# Designing a nanobody against ribosomal protein bS6

The target is small ribosomal subunit protein bS6 from Bacteria candidate phyla: MREYEAMFIFHPELTEEKLEENVKAVEKIIQDNAKGRLNTEVLGKKTLAYPIRKVNEGYYVNYDFDAPPVAIDKIKAALKHSDNILRFIIFAKDSKK

The starting nanobody, numbered sequentially rather than by an antibody scheme: QWQLVESGGGLVQAGGSLRLSCTASGFAISEYPTGWYRQTAGNEREWVAFIISETDIEYADSVKGRFTISRDNAKNTVYLQMNSLKPEDTAVYYCAAIDDLLNIVLHWGQGTPVTVSS

This is the structural model for those sequences.
Amino acid sequence: MREYEAMFIFHPELTEEKLEENVKAVEKIIQDNAKGRLNTEVLGKKTLAYPIRKVNEGYYVNYDFDAPPVAIDKIKAALKHSDNILRFIIFAKDSKK
Amino acid sequence: QWQLVESGGGLVQAGGSLRLSCTASGFAISEYPTGWYRQTAGNEREWVAFIISETDIEYADSVKGRFTISRDNAKNTVYLQMNSLKPEDTAVYYCAAIDDLLNIVLHWGQGTPVTVSS
């Protein structure tokens, strides 16, 4: 098990209800594959420094979780088809800052 | 404690060139991507260019081929070479440090005005 952090940027046009659904869907994907500690922090809507897919804002959500390294590829694969995620990055906390 | 100080702005005729400089203090530009934005009156700030590394440089479509961003890590300075200037390039140009993972601005400079006359 390693400690991971993930930063997600969700599409700014999501309603509050749809945002909550998407945030929890990512939580479920992490928990289904990692079966460890998970802490979720919704940081709110922020202006992007540069646009992603022609949008200038996004909802920022941080996931702090424990997982076996083999689970990371499975989590990434489960997420690759989501139109509501502008960008996500997953990194091991001991390999970066 | 972080500071970004822009210089090199001024008045120039269309078709001319200017070189902007942005000197950072309190952090190293090799550790935090730094870039350029511009703002015209009554509009939002518009991203222009930024440099993550010597092989990872991005430009807005409106300046591609005319503007070149570069940096000198030893001088902790980022440059914007602006060639073939047009009146629509008239703006206040801001230097900014960004978090490229989060895609947010961490710190803004004070701005340097550029006016391109026809």
């Amino acid at each position: 098990m390693r400690e991971y952090e993930a930063m997600f940027i969700f599409h700014p046009e999501l309603t509050e209800e749809k945002l909550e659904e998407n945030v929890k869907a990512v939580e479920k994907i992490i928990q289904d594959n990692a079966k460890g500690r998970l802490n979720t922090e919704v940081l709110g809507k922020k202006t992007l420094a540069y646009p992603i897919r022609k949008v200038n804002e996004g909802y920022y959500v941080n996931y702090d979780f424990d997982a076996p390294p083999v689970a990371i590829d499975k989590i990434k694969a489960a997420l690759k088809h989501s139109d509501n995620i502008l960008r996500f990055i997953i990194f091991a906390k001991d390999s970066k800052k | 404690q972080w500071q970004l100080v822009e210089s090199g702005g001024g008045l120039v005729q269309a078709g001319g060139s200017l070189r902007l400089s942005c000197t950072a203090s309190g952090f190293a530009i090799s550790e935090y991507p730094t870039g350029w934005y511009r703002q015209t009156a009554g509009n939002e700030r518009e991203w222009v260019a930024f440099i993550i590394s010597e092989t990872d440089i991005e430009y807005a479509d409106s300046v591609k081929g005319r503007f070149t961003i570069s940096r000198d890590n030893a001088k902790n300075t980022v440059y914007l070479q602006m060639n073939s200037l047009k009146p629509e390039d008239t703006a206040v140009y801001y230097c900014a440090a960004i978090d490229d993972l989060l895609n947010i601005v961490l710190h803004w400079g004070q701005g340097t005005p550029v006016t391109v006359s026809s």

All structures and outcomes here are computed predictions, and nothing has been measured.

## The CDR3 loop and target Ala49 and Tyr60

What does Leu102Glu do in the binder's CDR3? The mutant underperforms in silico, so the starting design remains the running best. Leu102 rests against target Met7, and its backbone hydrogen-bonds to target Tyr60. With glutamate, the nanobody cannot be placed reliably, leaving the cause uncertain.

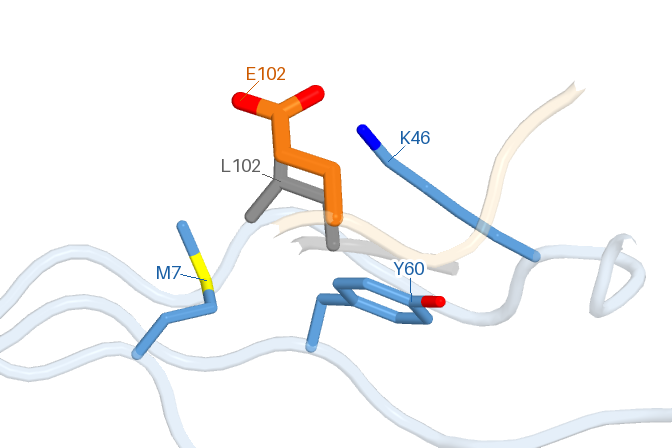
Leu102Glu near target Met7, Lys46 and Tyr60, with the old side chain gray, the new one orange and target residues blue. Dashes in these pictures mark polar contacts in a single prediction; only those that persist from model to model count as bonds in the text.

How does Glu58Leu + Leu101Ile + Ile104Gln fare? It is predicted to bind better and becomes the running best. Gln104 keeps isoleucine's contact with target Tyr60, reaches target Lys46, and adds hydrogen bonds to Tyr60 and the target's Thr47 backbone. Position 101 still touches target Ile89, and CDR2 position 58 has no stable contact either way, while binder Phe50 loses target Tyr50. The new amide plausibly helps, though its effect is not isolated.

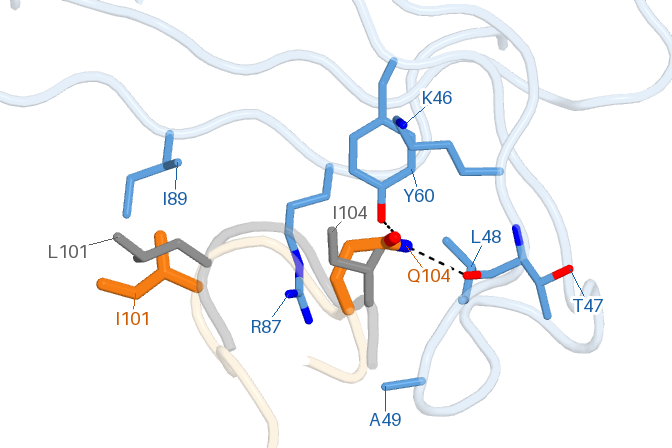
Leu101Ile + Ile104Gln with target Lys46, Thr47, Tyr60 and Ile89.

What follows from Asn103Tyr + Val105Met? Predicted binding is far worse. Asn103 nestles against target Leu48, Ala49 and Tyr50, hydrogen-bonding to the backbone of the latter two, while binder Val105 touches Ala49. Larger side chains may crowd this stretch, but the mutant has no dependable pose to confirm that.

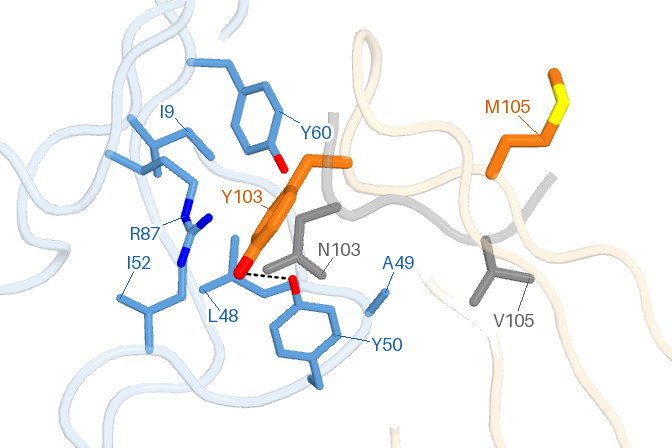
Asn103Tyr + Val105Met beside target Leu48, Ala49 and Tyr50.

How does Asp100Ile + Gln104Tyr compare? It underperforms badly in silico. In the running best, the Asp100 backbone bonds to target Arg87, and Gln104 links target Thr47 and Tyr60. The mutant's placement is uncertain, but a rigid ring may be unable to reproduce glutamine's bonds.

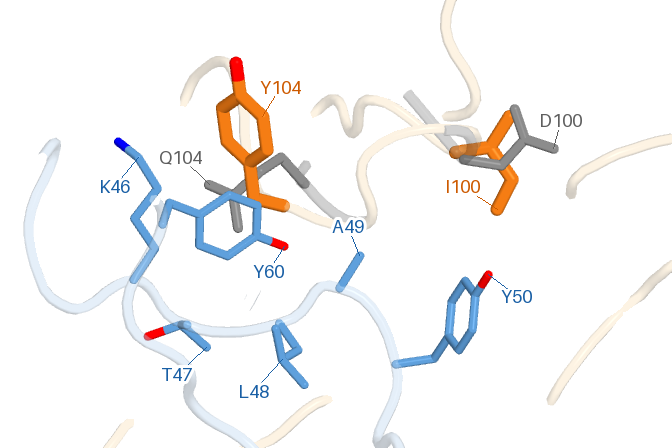
Asp100Ile + Gln104Tyr near target Thr47, Tyr50 and Tyr60.

What about Leu102Val + Gln104Tyr + Val105Ile? This mutant is predicted to bind much worse. The original residues touch target Met7, Tyr60 and Ala49, respectively, and no trustworthy pose emerges for their replacements. Tyr104 is shared with the previous mutant, making it a suspect without proving it responsible.

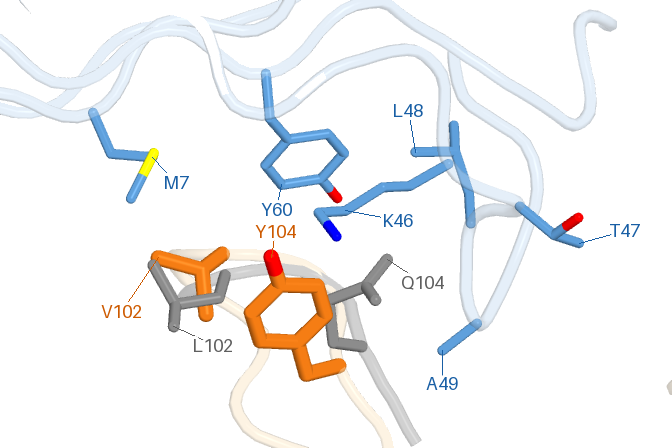
Leu102Val + Gln104Tyr with target Met7, Thr47 and Tyr60.

What does Gln104Pro do alone? Modelled binding is far worse. Proline lacks the side-chain amide that suits target Thr47 and Tyr60, and it also constrains the loop's backbone. Either could matter, and without a reliable pose they cannot be separated.

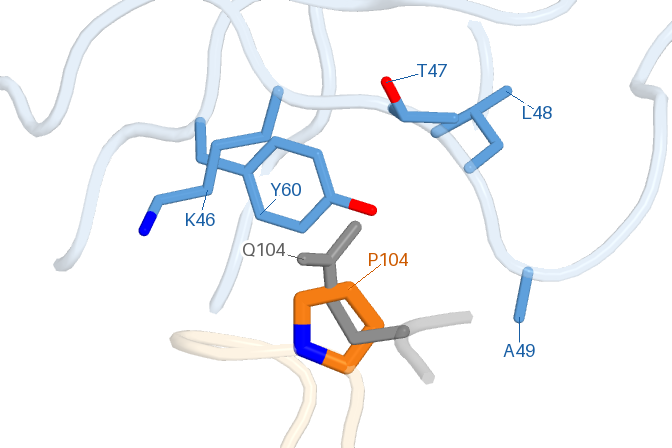
Gln104Pro beside target Lys46, Thr47 and Tyr60.

Where does Asp100Gln + Asn103Tyr land? It underperforms by a wide margin in silico. Gln100 retains the backbone bond to target Arg87. Tyr103 keeps its main-chain bonds and reaches target Ile9, Ile52 and Arg87, but loses asparagine's side-chain bonds to the target's Ala49 and Tyr50 backbone. Binder Ile101 gains target Phe91, while binder residues 98, 102 and 104 lose packing. Added bulk seems a poor substitute for well-placed hydrogen bonds.

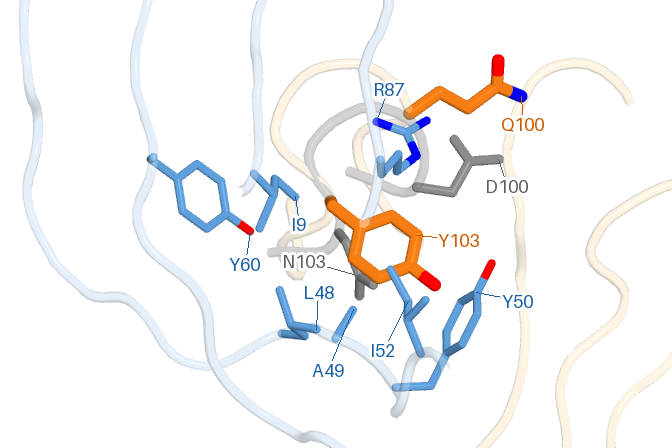
Asp100Gln + Asn103Tyr among target Ile9, Ala49, Tyr50, Ile52 and Arg87.

## CDR2, CDR3 and the surface around target Tyr50

What happens with Ile98Val + Leu102Glu? The pair outperforms in silico and is carried forward. The smaller Val98 still touches target Ala49 and Tyr50, while Glu102 gives up target Met7 but keeps its backbone bond to target Tyr60. Binder Pro33 and Phe50 now meet Tyr50, and binder Leu58 meets target Pro51, although Gln104 and Val105 lose their packing. Leu102Glu alone underperforms in the starting design, so its effect appears to depend on the surrounding residues.

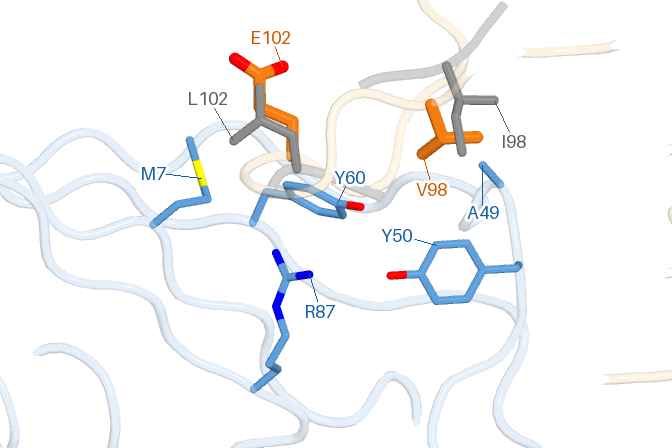
Ile98Val + Leu102Glu with target Met7, Ala49, Tyr50 and Tyr60.

How does Thr55Ser + Glu102Leu + Gln104Ile perform? It is predicted to bind far worse than the new running best. Leu102 recovers target Met7, but Ile104 only grazes the target and cannot supply glutamine's bonds to Thr47 and Tyr60, a likely cost. Binder Leu58 and Ile101 also lose contacts. CDR2 position 55 has no lasting contact with either side chain.

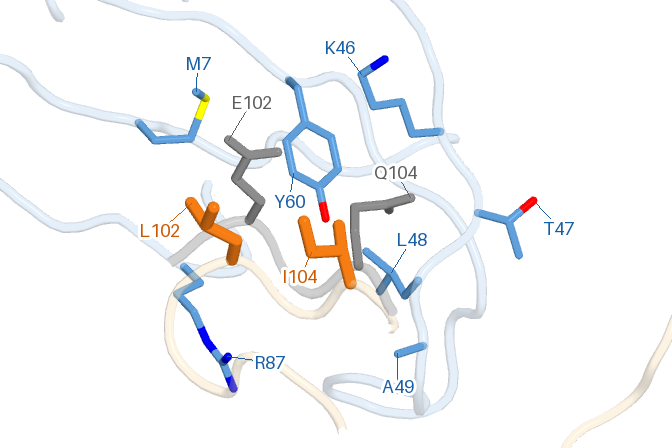
Glu102Leu + Gln104Ile near target Met7, Thr47 and Tyr60.

What is the effect of Phe50His + Asn103Ser? The mutant underperforms heavily in silico. Binder His50 still lies against target Tyr50. Ser103 keeps the main-chain pairing with target Ala49 and bonds to target Arg87, but loses asparagine's packing and side-chain bonds to the target backbone, perhaps because it is too short. Binder Pro33, Leu58 and Asp100 also lose contacts around target Tyr50 and Pro51.

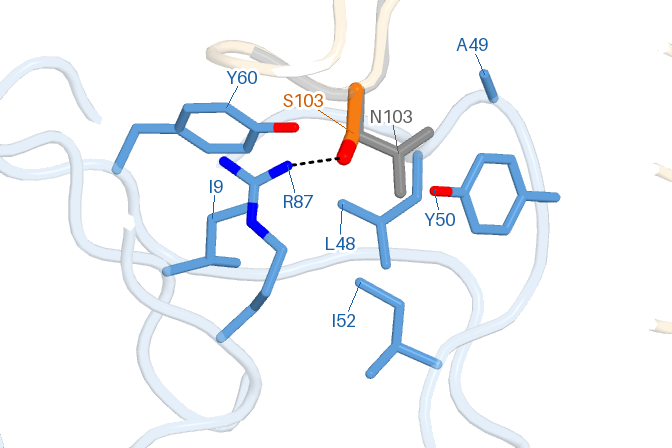
Asn103Ser beside target Leu48, Ala49, Tyr50 and Arg87.

And Val98Leu + Asp99Leu + Ile101Tyr? Computed binding is much worse. Beforehand, Val98 touches target Ala49 and Tyr50, Ile101 sits against target Ile89 and Phe91, and Asp99 has no consistent partner. Overcrowding is possible, but the mutant yields no credible pose to inspect.

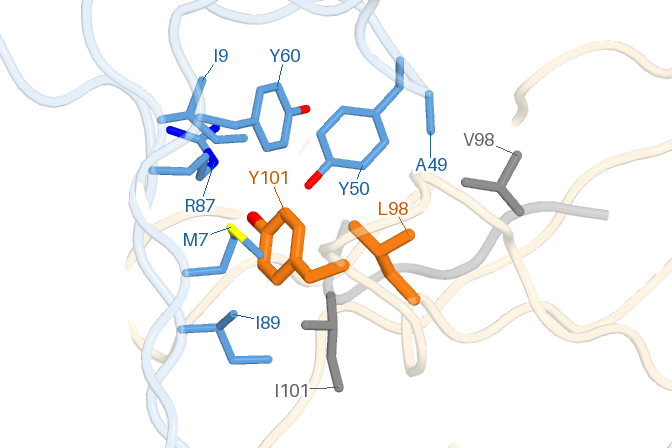
Val98Leu + Ile101Tyr with target Ala49, Tyr50, Arg87 and Ile89.

What comes of Phe50Val + Gln104Trp? It strongly underperforms in silico. Binder Val50 maintains contact with target Tyr50. Trp104 leans on target Lys46 and Tyr60 but lacks glutamine's hydrogen bonds, again suggesting that packing cannot replace them. A salt bridge forms between binder Glu102 and target Lys96, while that between binder Asp100 and target Arg87 disappears.

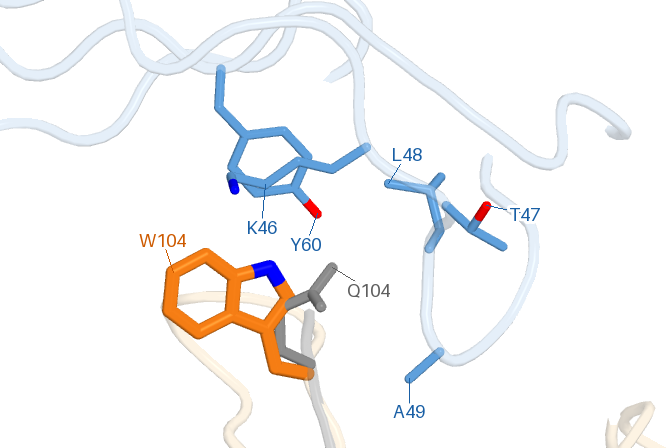
Gln104Trp near target Lys46, Thr47 and Tyr60.

## Around target Arg87 and the edges of the interface

What does Asp100Ala change? The mutant is predicted to bind better and becomes the running best. Alanine keeps the backbone bond to target Arg87 while shedding aspartate's salt bridge to it and hydrogen bond to target Tyr50. These losses do not explain the gain. One possibility is that stripping water from the carboxylate costs more than its bonds repay.

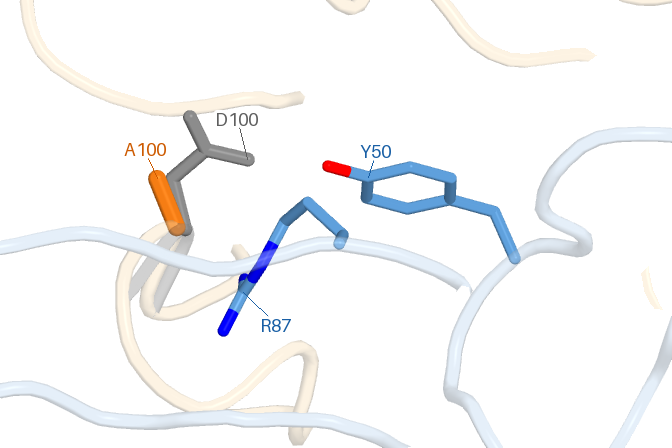
Asp100Ala with target Tyr50 and Arg87.

How does Ile101Leu + Glu102Arg turn out? Predicted binding worsens sharply. Leu101 trades isoleucine's contacts with target Met7 and Phe91 for target Ile89. Arg102 touches Met7 and forms a salt bridge with target Glu5, and both positions keep their backbone bonds. The contacts offer no clear explanation for so large a drop.

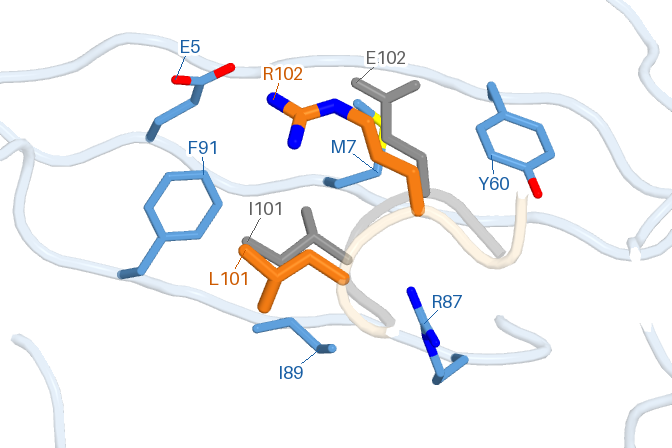
Ile101Leu + Glu102Arg among target Glu5, Met7, Ile89 and Phe91.

What results from Asp56Glu + Asp99Ser? It outperforms the running best in silico, and both replacements are kept. Neither position 56 in CDR2 nor 99 in CDR3 holds a stable target contact before or after, and binder Ile101 loses target Met7. The benefit may be indirect, through loop shape or charge, since the contacts do not account for it.

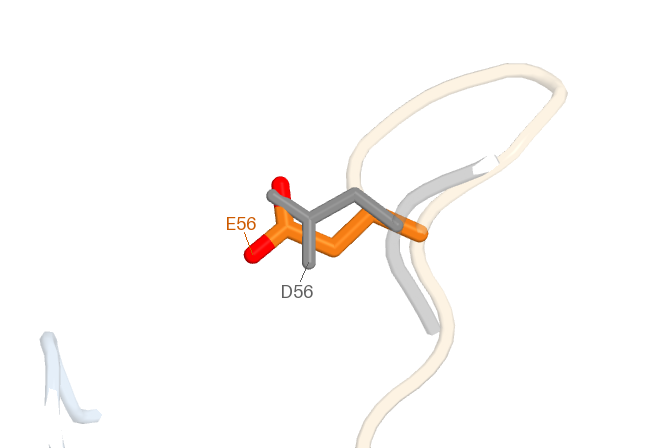
Asp56Glu, with no target residue close enough to be drawn.

How does Leu58Val + Asn103Thr + Gln104Asn do? It is predicted to bind far worse and is set aside. Val58 loses target Pro51 and only brushes target Tyr50. Thr103 keeps its packing and bonds to target Arg87, but lacks asparagine's side-chain bonds to the target backbone. Asn104 loses the bonds to target Thr47 and Tyr60, suggesting that the amide needs glutamine's reach. Binder Tyr37 also stops packing against target Ala49.

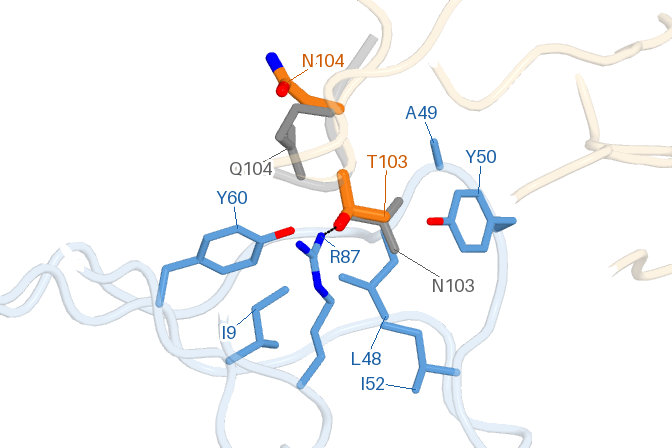
Asn103Thr + Gln104Asn near target Ala49, Tyr50, Tyr60 and Arg87.

## The whole interface

The overall best design carries Asp56Glu + Glu58Leu + Ile98Val + Asp99Ser + Asp100Ala + Leu101Ile + Leu102Glu + Ile104Gln. Its interface is modelled with confidence, and it is predicted to bind far better than the start.

Its sequence: QWQLVESGGGLVQAGGSLRLSCTASGFAISEYPTGWYRQTAGNEREWVAFIISETEILYADSVKGRFTISRDNAKNTVYLQMNSLKPEDTAVYYCAAVSAIENQVLHWGQGTPVTVSS

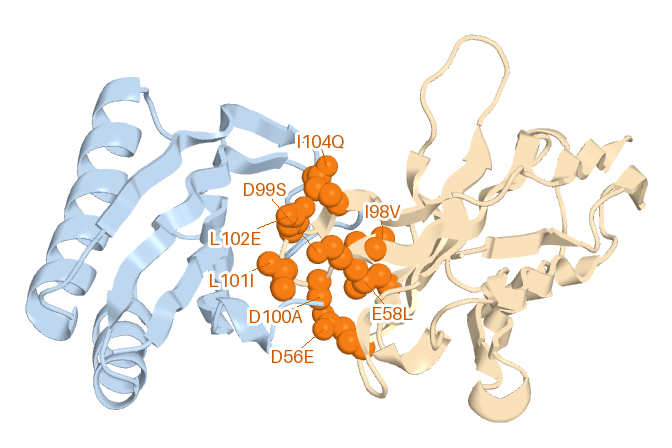
The final complex, with the target pale blue, the binder pale orange and side chains that differ from the start as orange spheres.

The predictions favor a CDR3 that hydrogen-bonds to the target backbone between Thr47 and Tyr50. Binder Asn103 serves target Ala49 and Tyr50, while binder Gln104 serves target Thr47 and Tyr60. Every mutant replacing either amide underperforms greatly, although only Gln104Pro is tested alone. Framework Tyr37 adds a bond to the same Ala49 backbone.

Binder positions 100 to 102 use their own backbone to hold target Arg87 and Tyr60. Here the favored combination is a small alanine at 100, isoleucine at 101 against target Phe91, and glutamate at 102 when accompanied by Val98. Nonpolar binder residues Pro33, Trp47, Phe50, Ile52, Leu58 and Val98 surround target Tyr50 and Pro51, and binder Glu31 pairs with target Lys97.

The predictions argue against aromatic or shortened side chains at 103 and 104, and against proline or isoleucine at 104. They also caution against judging a replacement by extra packing or a new salt bridge alone, since both appear in mutants predicted to bind much worse.